# A nanobody against a TfoX/Sxy family protein

The target is a TfoX/Sxy family protein from Actinomycetes, possibly a single domain of it. The binder is a nanobody of 119 residues. All structures and binding effects described here are computed, and none has been measured.

Target sequence: MGDDTADRIRAMLPVPWREKAMFGGLSFMVDDKMLLNVRRGGDLLVRVDPERSEKLVAEHGVAVAEMGAGRSMGPSWLTVPAEQFAGDEQLRVWLDEALAFNRQAVAHPRRRR

Starting nanobody: EVQLVESGGGLVQPGGSLRLSCAASGRINSNYDVGWFRQAPGQEREFVALIKLRDGSTDYSDSAKGRFTISRDNAKNTVYLQMNSLKPEDTGVYFCAAGRSTTGSSIYWGQGTQVTVSS

The two are predicted to dock like this:
Amino acid sequence: MGDDTADRIRAMLPVPWREKAMFGGLSFMVDDKMLLNVRRGGDLLVRVDPERSEKLVAEHGVAVAEMGAGRSMGPSWLTVPAEQFAGDEQLRVWLDEALAFNRQAVAHPRRRR
Amino acid sequence: EVQLVESGGGLVQPGGSLRLSCAASGRINSNYDVGWFRQAPGQEREFVALIKLRDGSTDYSDSAKGRFTISRDNAKNTVYLQMNSLKPEDTGVYFCAAGRSTTGSSIYWGQGTQVTVSS
């Protein structure tokens, strides 16, 4: 199940990325910034704009990820259960939220030269 | 649970070196991954380095490779980031993070230590 989710993400990401196994899951990295982590249980840990966090929680019934000690990740990290991205259109919603917050440079030949 | 405290940050000239420490309290054992992340003003927190405590394997961001080394002290509950050949773009707050390598349940973060690289 986790492998299928990673394959779906690989097929849908419109930007260069790298994958790193960390913290018990598979992190998709864009410009060395964690976009999301595919957890072994099949859930996603997704970075989102903290100003959008409450709306996304309310609209999709997802939860702010459990924070560890210190300042931790705060409301910009959501745990998204598998049923909330069962369809590709649903998964695209979460990818778009993560990419918008990541604000990574997209490699464009004309823009980058 | 687990608490992480970073130290060793400071002001340094370009080309200089700093050694950051992440002292863990609580139950950091071989089932944990420990990493360093950094956040420049106005930027998202980005990956720098990772060490897997089970086998000591390491990984680095492209910007860190060849300049930074993550390591651990087996006798202490501490992970280090040796930063050499520092550049102004390395400026930021450096955070230590730890999480279980097998379950992915919680990620613990420290409070951060400031690194400033300026002439």
């Amino acid at each position: 199940m986790g492998d299928d989710t990673a394959d779906r993400i690989r097929a849908m990401l419109p930007v260069p990325w790298r994958e790193k196994a960390m913290f018990g899951g598979l992190s998709f990295m864009v410009d060395d910034k964690m976009l999301l982590n595919v957890r072994r249980g099949g859930d996603l840990l997704v970075r989102v704009d903290p100003e959008r966090s409450e709306k996304l929680v309310a609209e999709h019934g997802v939860a702010v990820a459990e924070m560890g000690a210190g300042r931790s990740m705060g409301p910009s990290w959501l745990t998204v259960p598998a049923e909330q991205f069962a369809g590709d259109e649903q998964l695209r919603v979460w990818l778009d939220e993560a990419l918008a917050f990541n604000r990574q440079a997209v490699a464009h030949p004309r823009r980058r030269r | 649970e687990v608490q992480l405290v970073e130290s060793g940050g400071g002001l340094v000239q370009p080309g200089g070196s700093l050694r950051l420490s992440c002292a863990a309290s609580g139950r950091i054992n071989s089932n944990y991954d420990v990493g360093w992340f950094r956040q420049a003003p106005g930027q998202e927190r980005e990956f720098v380095a990772l060490i897997k405590l089970r086998d000591g394997s390491t990984d680095y961001s492209d910007s860190a490779k060849g300049r930074f080394t993550i390591s651990r002290d087996n006798a202490k509950n501490t992970v280090y980031l040796q930063m050499n050949s520092l550049k102004p773009e390395d400026t930021g707050v450096y955070f230590c993070a730890a999480g279980r390598s097998t379950t992915g349940s919680s990620i613990y973060w420290g409070q951060g230590t400031q690194v400033t690289v300026s002439s």

The site spans several of the target's strands and loops, with hydrophobic residues such as Met22, Phe23, Met34 and Met73 among charged ones such as Lys20, Asp32 and Arg47. The starting nanobody meets it with both its CDR loops and its framework. Every mutation below is in the nanobody, which is numbered sequentially rather than by an antibody scheme.

## CDR3 and the target's loops

The first variant combines S106N and I107P in CDR3. Ser106 only grazes target Glu66, while Ile107 lies against target Phe23 and Met73. The pair is expected to enhance affinity greatly and becomes the best design so far. Asn106 hydrogen bonds to the backbone of target Glu66 and packs against Met73, Pro107 keeps the isoleucine's contacts, and the nanobody's N-terminus engages target Arg71. The longer amide may supply reach and the proline rigidity, though their contributions cannot be separated.

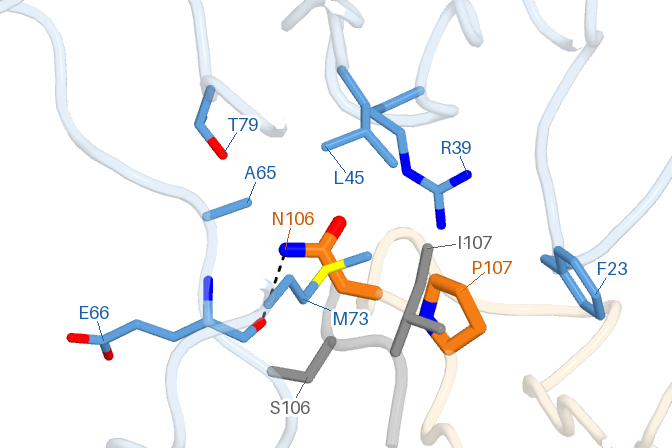
S106N and I107P near target Phe23, Glu66 and Met73, with old side chains gray, new ones orange and target residues blue. Throughout, dashed lines are the polar contacts of just the one model drawn; a bond that most other predictions lack is treated as absent in the text.

D59N alters a CDR2 aspartate that forms a salt bridge with target Lys20, and A98L enlarges a CDR3 alanine at the edge of target Phe23. Predicted affinity falls sharply. No reliable pose emerges, so the cause is uncertain: asparagine gives up the charge pairing, and leucine may crowd the base of the loop.

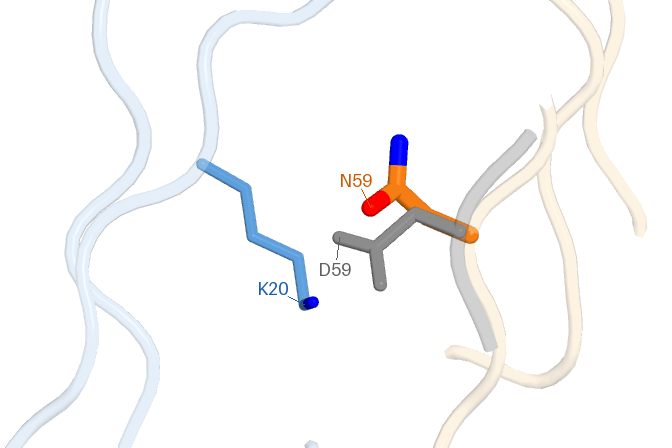
D59N beside target Lys20.

In the next variant, R100G replaces an arginine whose backbone bonds to that of target Gly24, and Y108P replaces a tyrosine resting on target Met67 and Gly68. A large reduction in affinity is expected. Gly100 holds no steady contact, Pro108 only brushes the target, and the N-terminal bonds to target Arg71 disappear. Added flexibility and the loss of an aromatic surface could both contribute.

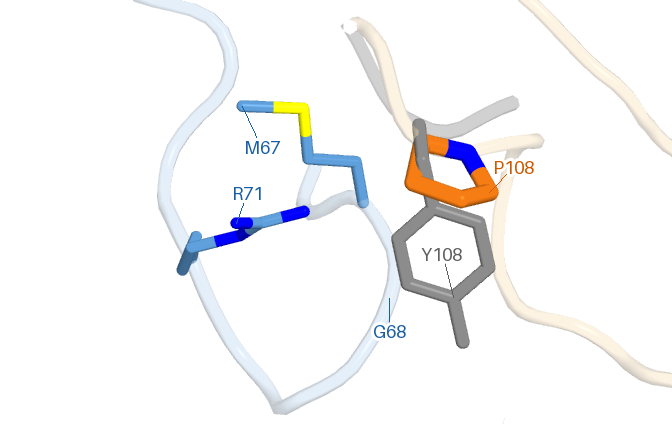
Y108P with target Met67, Gly68 and Arg71.

R100P changes the same arginine, while P107I restores isoleucine where proline touches target Phe23 and Met73. This combination is also expected to reduce affinity greatly. Pro100 preserves the backbone bond to target Gly24, but Ile107 misses Met73 and the N-terminus again releases Arg71. The loop may prefer its proline at 107, although either mutation could be responsible.

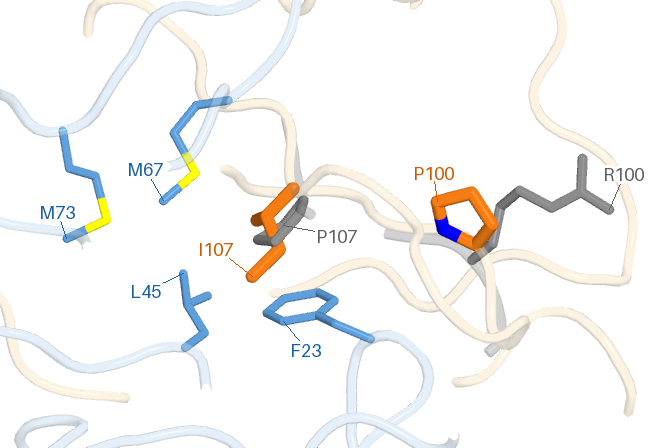
R100P and P107I near target Phe23, Met67 and Met73.

G99M adds a side chain to a CDR3 glycine that skims target Phe23, and Y108D removes the ring lying on target Met67 and Gly68. Affinity is expected to drop steeply, and the complex cannot be modelled with confidence. Aspartate is a poor substitute for a packing ring, and methionine may disturb a conformation that glycine allows.

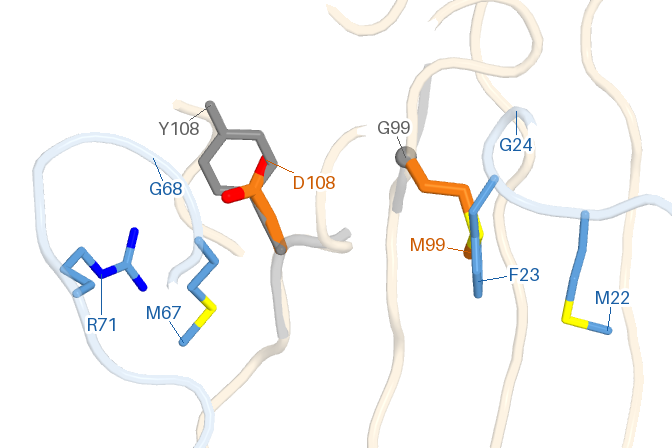
G99M and Y108D, laid onto the earlier design's pose, near target Phe23, Met67 and Gly68.

G99Y and R100L make neighboring residues hydrophobic, where Gly99 lightly meets target Phe23 and Arg100 bonds to target Gly24. The expected result is much lower affinity, without a dependable pose. Hydrophobic groups might seem to suit the nearby phenylalanine, but they can help only if the loop's shape presents them to it.

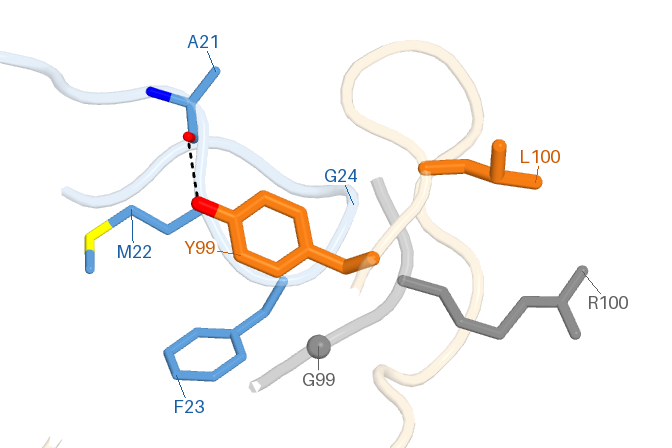
G99Y and R100L beside the target segment from Ala21 to Gly24.

## CDR2 and the middle of CDR3

Lys52 in CDR2 donates a hydrogen bond to the backbone of target Ala21, and the backbone of Ser101 in CDR3 bonds to target Arg40. Mutating them together, as K52V and S101N, is expected to reduce affinity substantially. Asn101 retains its bond, but Val52 makes no lasting contact and Pro107 loses target Met73. Valine is probably too short to offer anything in place of the lysine's bond.

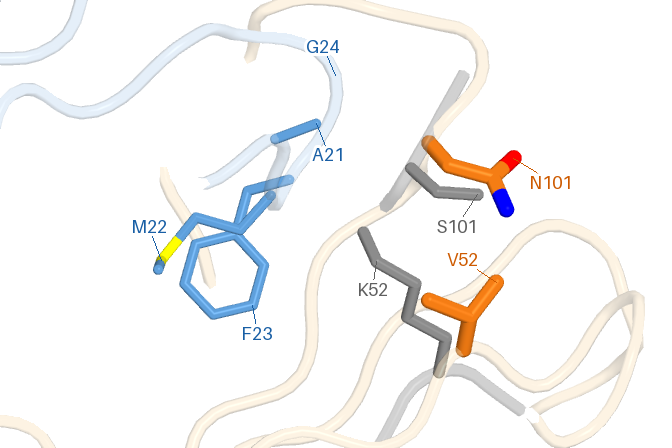
K52V and S101N near target Ala21, Phe23 and Gly24.

G99F and S105W put aromatic rings into CDR3, replacing the glycine beside target Phe23 and a serine whose backbone bonds to target Arg39. Predicted affinity is far lower, and no convincing pose is found. The added bulk may be hard to accommodate, but the result does not show which ring is at fault.

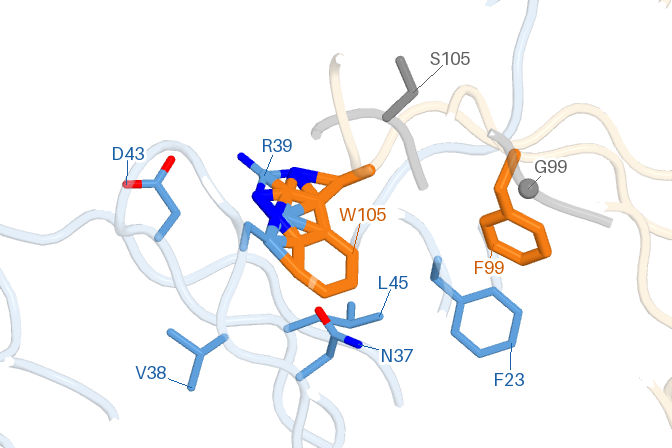
G99F and S105W near target Phe23, Asn37, Arg39 and Leu45.

K52F and S101T return to the residues bonded to target Ala21 and Arg40. This variant is expected to enhance affinity and becomes the best design so far. Phe52 lightly touches target Ala21, Thr101 packs against Gly24, and the backbone bond to Arg40 now comes from nanobody Thr102. Framework Phe37 gains target Met22, while backbone bonds from nanobody Arg100 and Gly104 are lost. Closer nonpolar packing may explain the gain, though the contacts single out neither mutation.

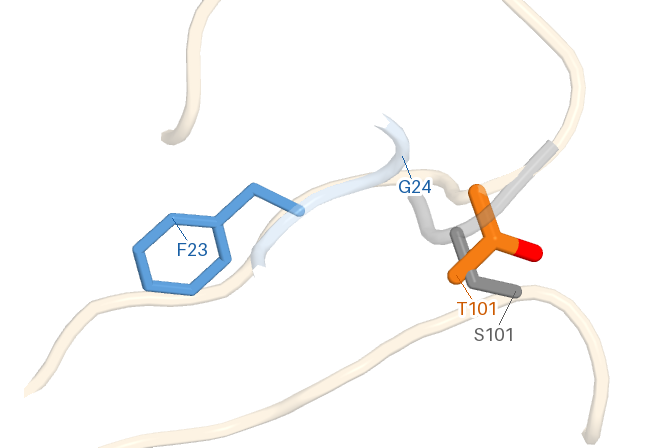
S101T beside target Phe23 and Gly24.

Within CDR2, L50I changes the branching of a leucine lying on target Met22 and Phe23, and F52L shrinks the ring near target Ala21. Conservative as they look, these mutations are expected to reduce affinity greatly. Leu52 still grazes target Ala21, but Ile50 keeps Met22 and loses Phe23. Branching closer to the backbone may leave the side chain unable to cover both.

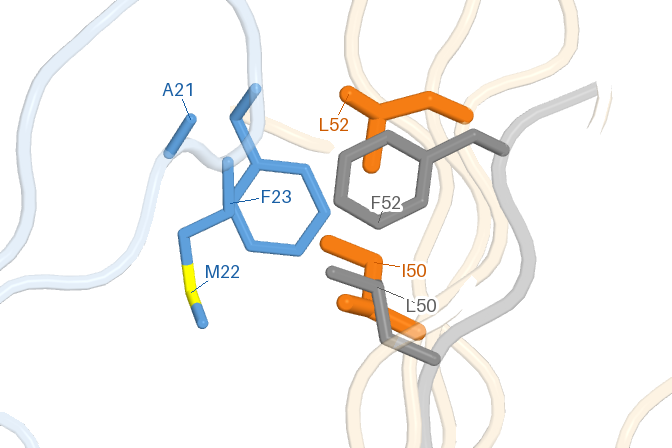
L50I and F52L with target Ala21, Met22 and Phe23.

G99W places tryptophan at the glycine bordering target Phe23, while T102E adds a negative charge to the residue whose backbone bonds to target Arg40. Here the expected reduction in affinity is moderate. Trp99 packs against target Met22 and Phe23, so a large ring can be accommodated. However, nanobody Asp33 loses its bond to target Phe23, Glu1 loses its salt bridge to Arg71, and Glu102 keeps the backbone bond without adding a salt bridge. The new packing apparently fails to repay these losses.

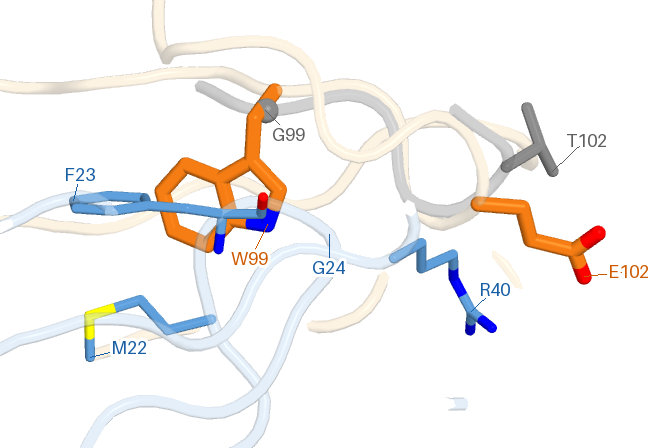
G99W and T102E near target Met22, Phe23 and Arg40.

## CDR1 and the C-terminal half of CDR3

N106T and P107T replace the asparagine bonded to target Glu66 and the proline against target Phe23 and Met73. A large loss of affinity is expected, with no trustworthy pose. Threonine has neither the amide's reach nor the proline's backbone constraint, and either may matter.

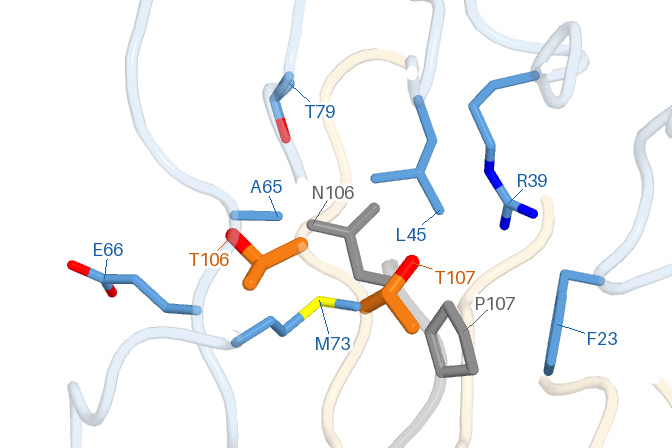
N106T and P107T near target Phe23, Glu66 and Met73.

N31D changes a CDR1 residue with no steady target contact, and S105F enlarges the serine whose backbone bonds to target Arg39. Together they are expected to enhance affinity, and the variant takes over as the best design so far. Phe105 keeps the backbone bond and settles among target Met22, Phe23, Met34, Asn37, Leu45, Met67 and Trp77. The pose shifts, bringing framework Glu44 to target Ser76 and Arg45 to target Arg47 as the N-terminus lets go. Since Asp31 stays out of contact, filling this largely hydrophobic pocket is the likelier explanation, though Phe105 is not tested alone.

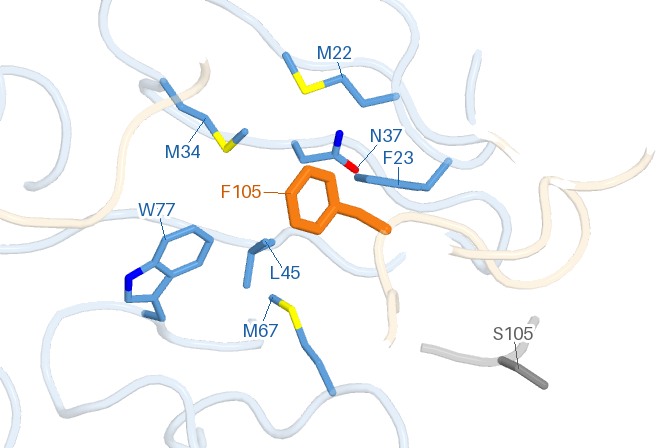
S105F, with the old binder laid onto the new pose, among target Met22, Phe23, Met34, Asn37, Leu45, Met67 and Trp77.

In this pose Arg100 only brushes target Phe23, while Pro107 packs against target Phe23 and Met67 and makes a backbone bond with Gly68. The variant carrying R100P and P107F is expected to have much lower affinity and yields no reliable complex. Moving the proline along the loop may reshape the segment that presents Phe105.

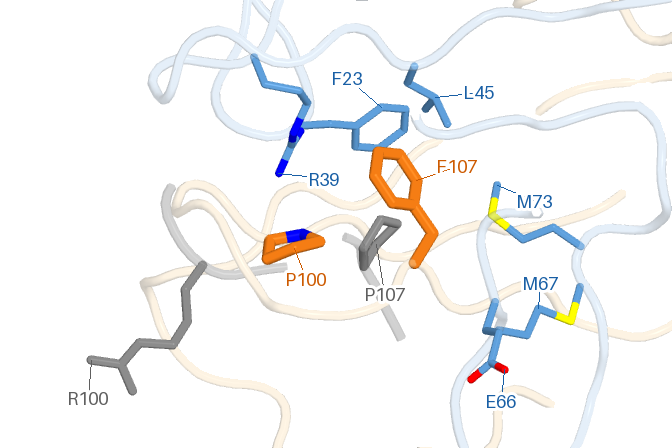
R100P and P107F near target Phe23, Met67 and Met73.

R100I and P107Q alter the same arginine and proline, both next to target Phe23. Again predicted affinity falls greatly and the pose is unresolved. Glutamine puts a flexible polar group on a nonpolar surface, although isoleucine at 100 may share the blame.

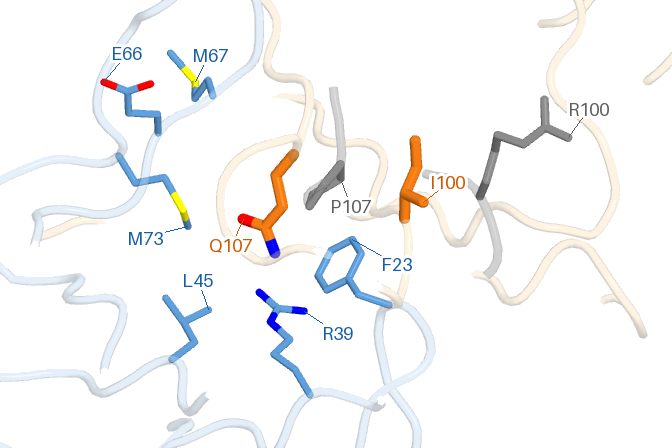
R100I and P107Q near target Phe23, Glu66 and Met67.

G104L replaces a glycine now bonded, backbone to backbone, with target Phe23, and F105H changes the ring in the pocket. These mutations are expected to reduce affinity severely. His105 retains the bond to target Arg39 but none of the pocket packing, and Leu104 lies against Arg40. The pose shifts, restoring the earlier N-terminal contacts. Histidine may be too polar for the pocket, or leucine may keep the loop from seating.

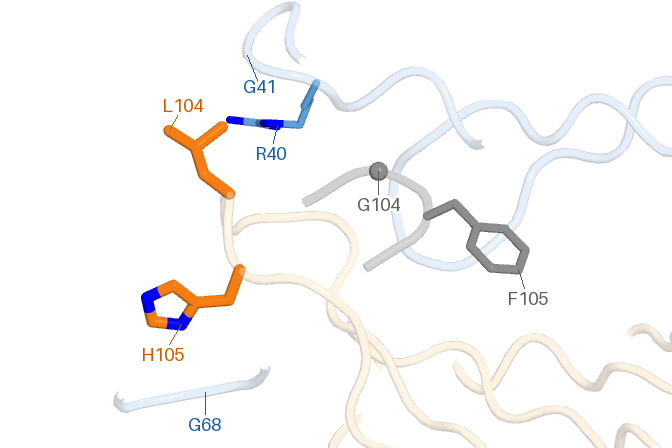
G104L and F105H, with the old binder laid onto the new pose, near target Arg40, Gly41 and Gly68.

## The rim around target Phe23

A97Q lengthens a CDR3 alanine that grazes target Phe23, while T101A trims a threonine that packs on that ring and bonds through its backbone to target Arg40. Much weaker affinity is expected, and no pose is well supported. Glutamine could crowd the loop's base, while alanine offers less packing surface.

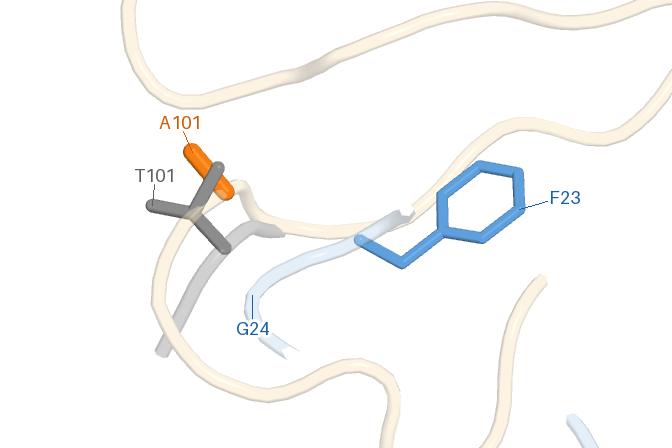
T101A, laid onto the earlier design's pose, beside target Phe23 and Gly24.

L50D and G104R introduce charges in place of the leucine covering target Met22 and Phe23 and the glycine bonded to Phe23. The prediction is a large reduction in affinity, with no credible pose. Burying aspartate against nonpolar residues is probably costly, and the new arginine may be repelled by target Arg40.

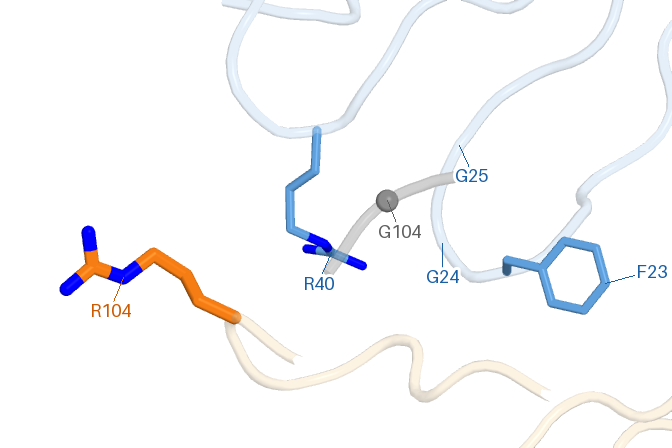
G104R, laid onto the earlier design's pose, near target Phe23, Gly24 and Arg40.

G99D and P107E place acids at the glycine skimming target Phe23 and the proline lying on target Phe23 and Met67. Affinity is expected to fall far below that of the best design so far, and the binding mode is uncertain. Both carboxylates would likely face hydrophobic surface, and the loop loses residues with distinctive backbone preferences.

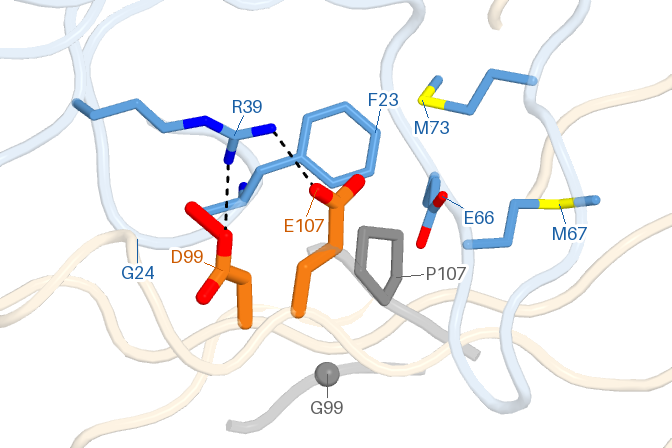
G99D and P107E near target Phe23, Glu66 and Met67.

## What the target asks of a binder

The best design overall carries N31D, K52F, S101T, S105F, S106N and I107P. Its interface is modelled with confidence, and its predicted affinity is far above that of the starting nanobody.

Final nanobody: EVQLVESGGGLVQPGGSLRLSCAASGRINSDYDVGWFRQAPGQEREFVALIFLRDGSTDYSDSAKGRFTISRDNAKNTVYLQMNSLKPEDTGVYFCAAGRTTTGFNPYWGQGTQVTVSS

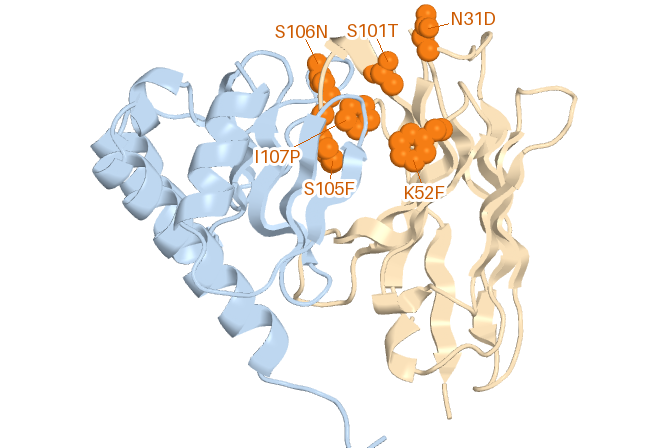
The final complex, with the target pale blue, the nanobody pale orange and side chains that differ from the start as orange spheres.

The predictions favor a close nonpolar fit around target Met22 and Phe23, supplied by nanobody Phe37, Phe47, Leu50, Thr101 and Pro107, with Phe52 on neighboring Ala21. Phenylalanine at 105 fills the pocket lined by target Met34, Leu45 and Trp77. Beside it, the favored loop has glycine at 104 for a close backbone approach, asparagine at 106 to bond with the target's backbone, and proline at 107. Nanobody Tyr108 and Trp109 lay aromatic surfaces along the target loop from Met67 to Met73.

Charge is favored where it has a partner: nanobody Asp59 with target Lys20, Asp62 with target Arg18, and Glu46 with target Arg47. Nanobody Asp33 also bonds to the backbone of target Phe23.

The predictions argue against new charges facing the hydrophobic center, a smaller ring at 105, and bulkier residues at 97 and 98. Every variant replacing Leu50, Gly99, Arg100, Gly104, Pro107 or Tyr108 fares worse. Because the mutations come in pairs, these results support keeping those residues without proving that each is indispensable.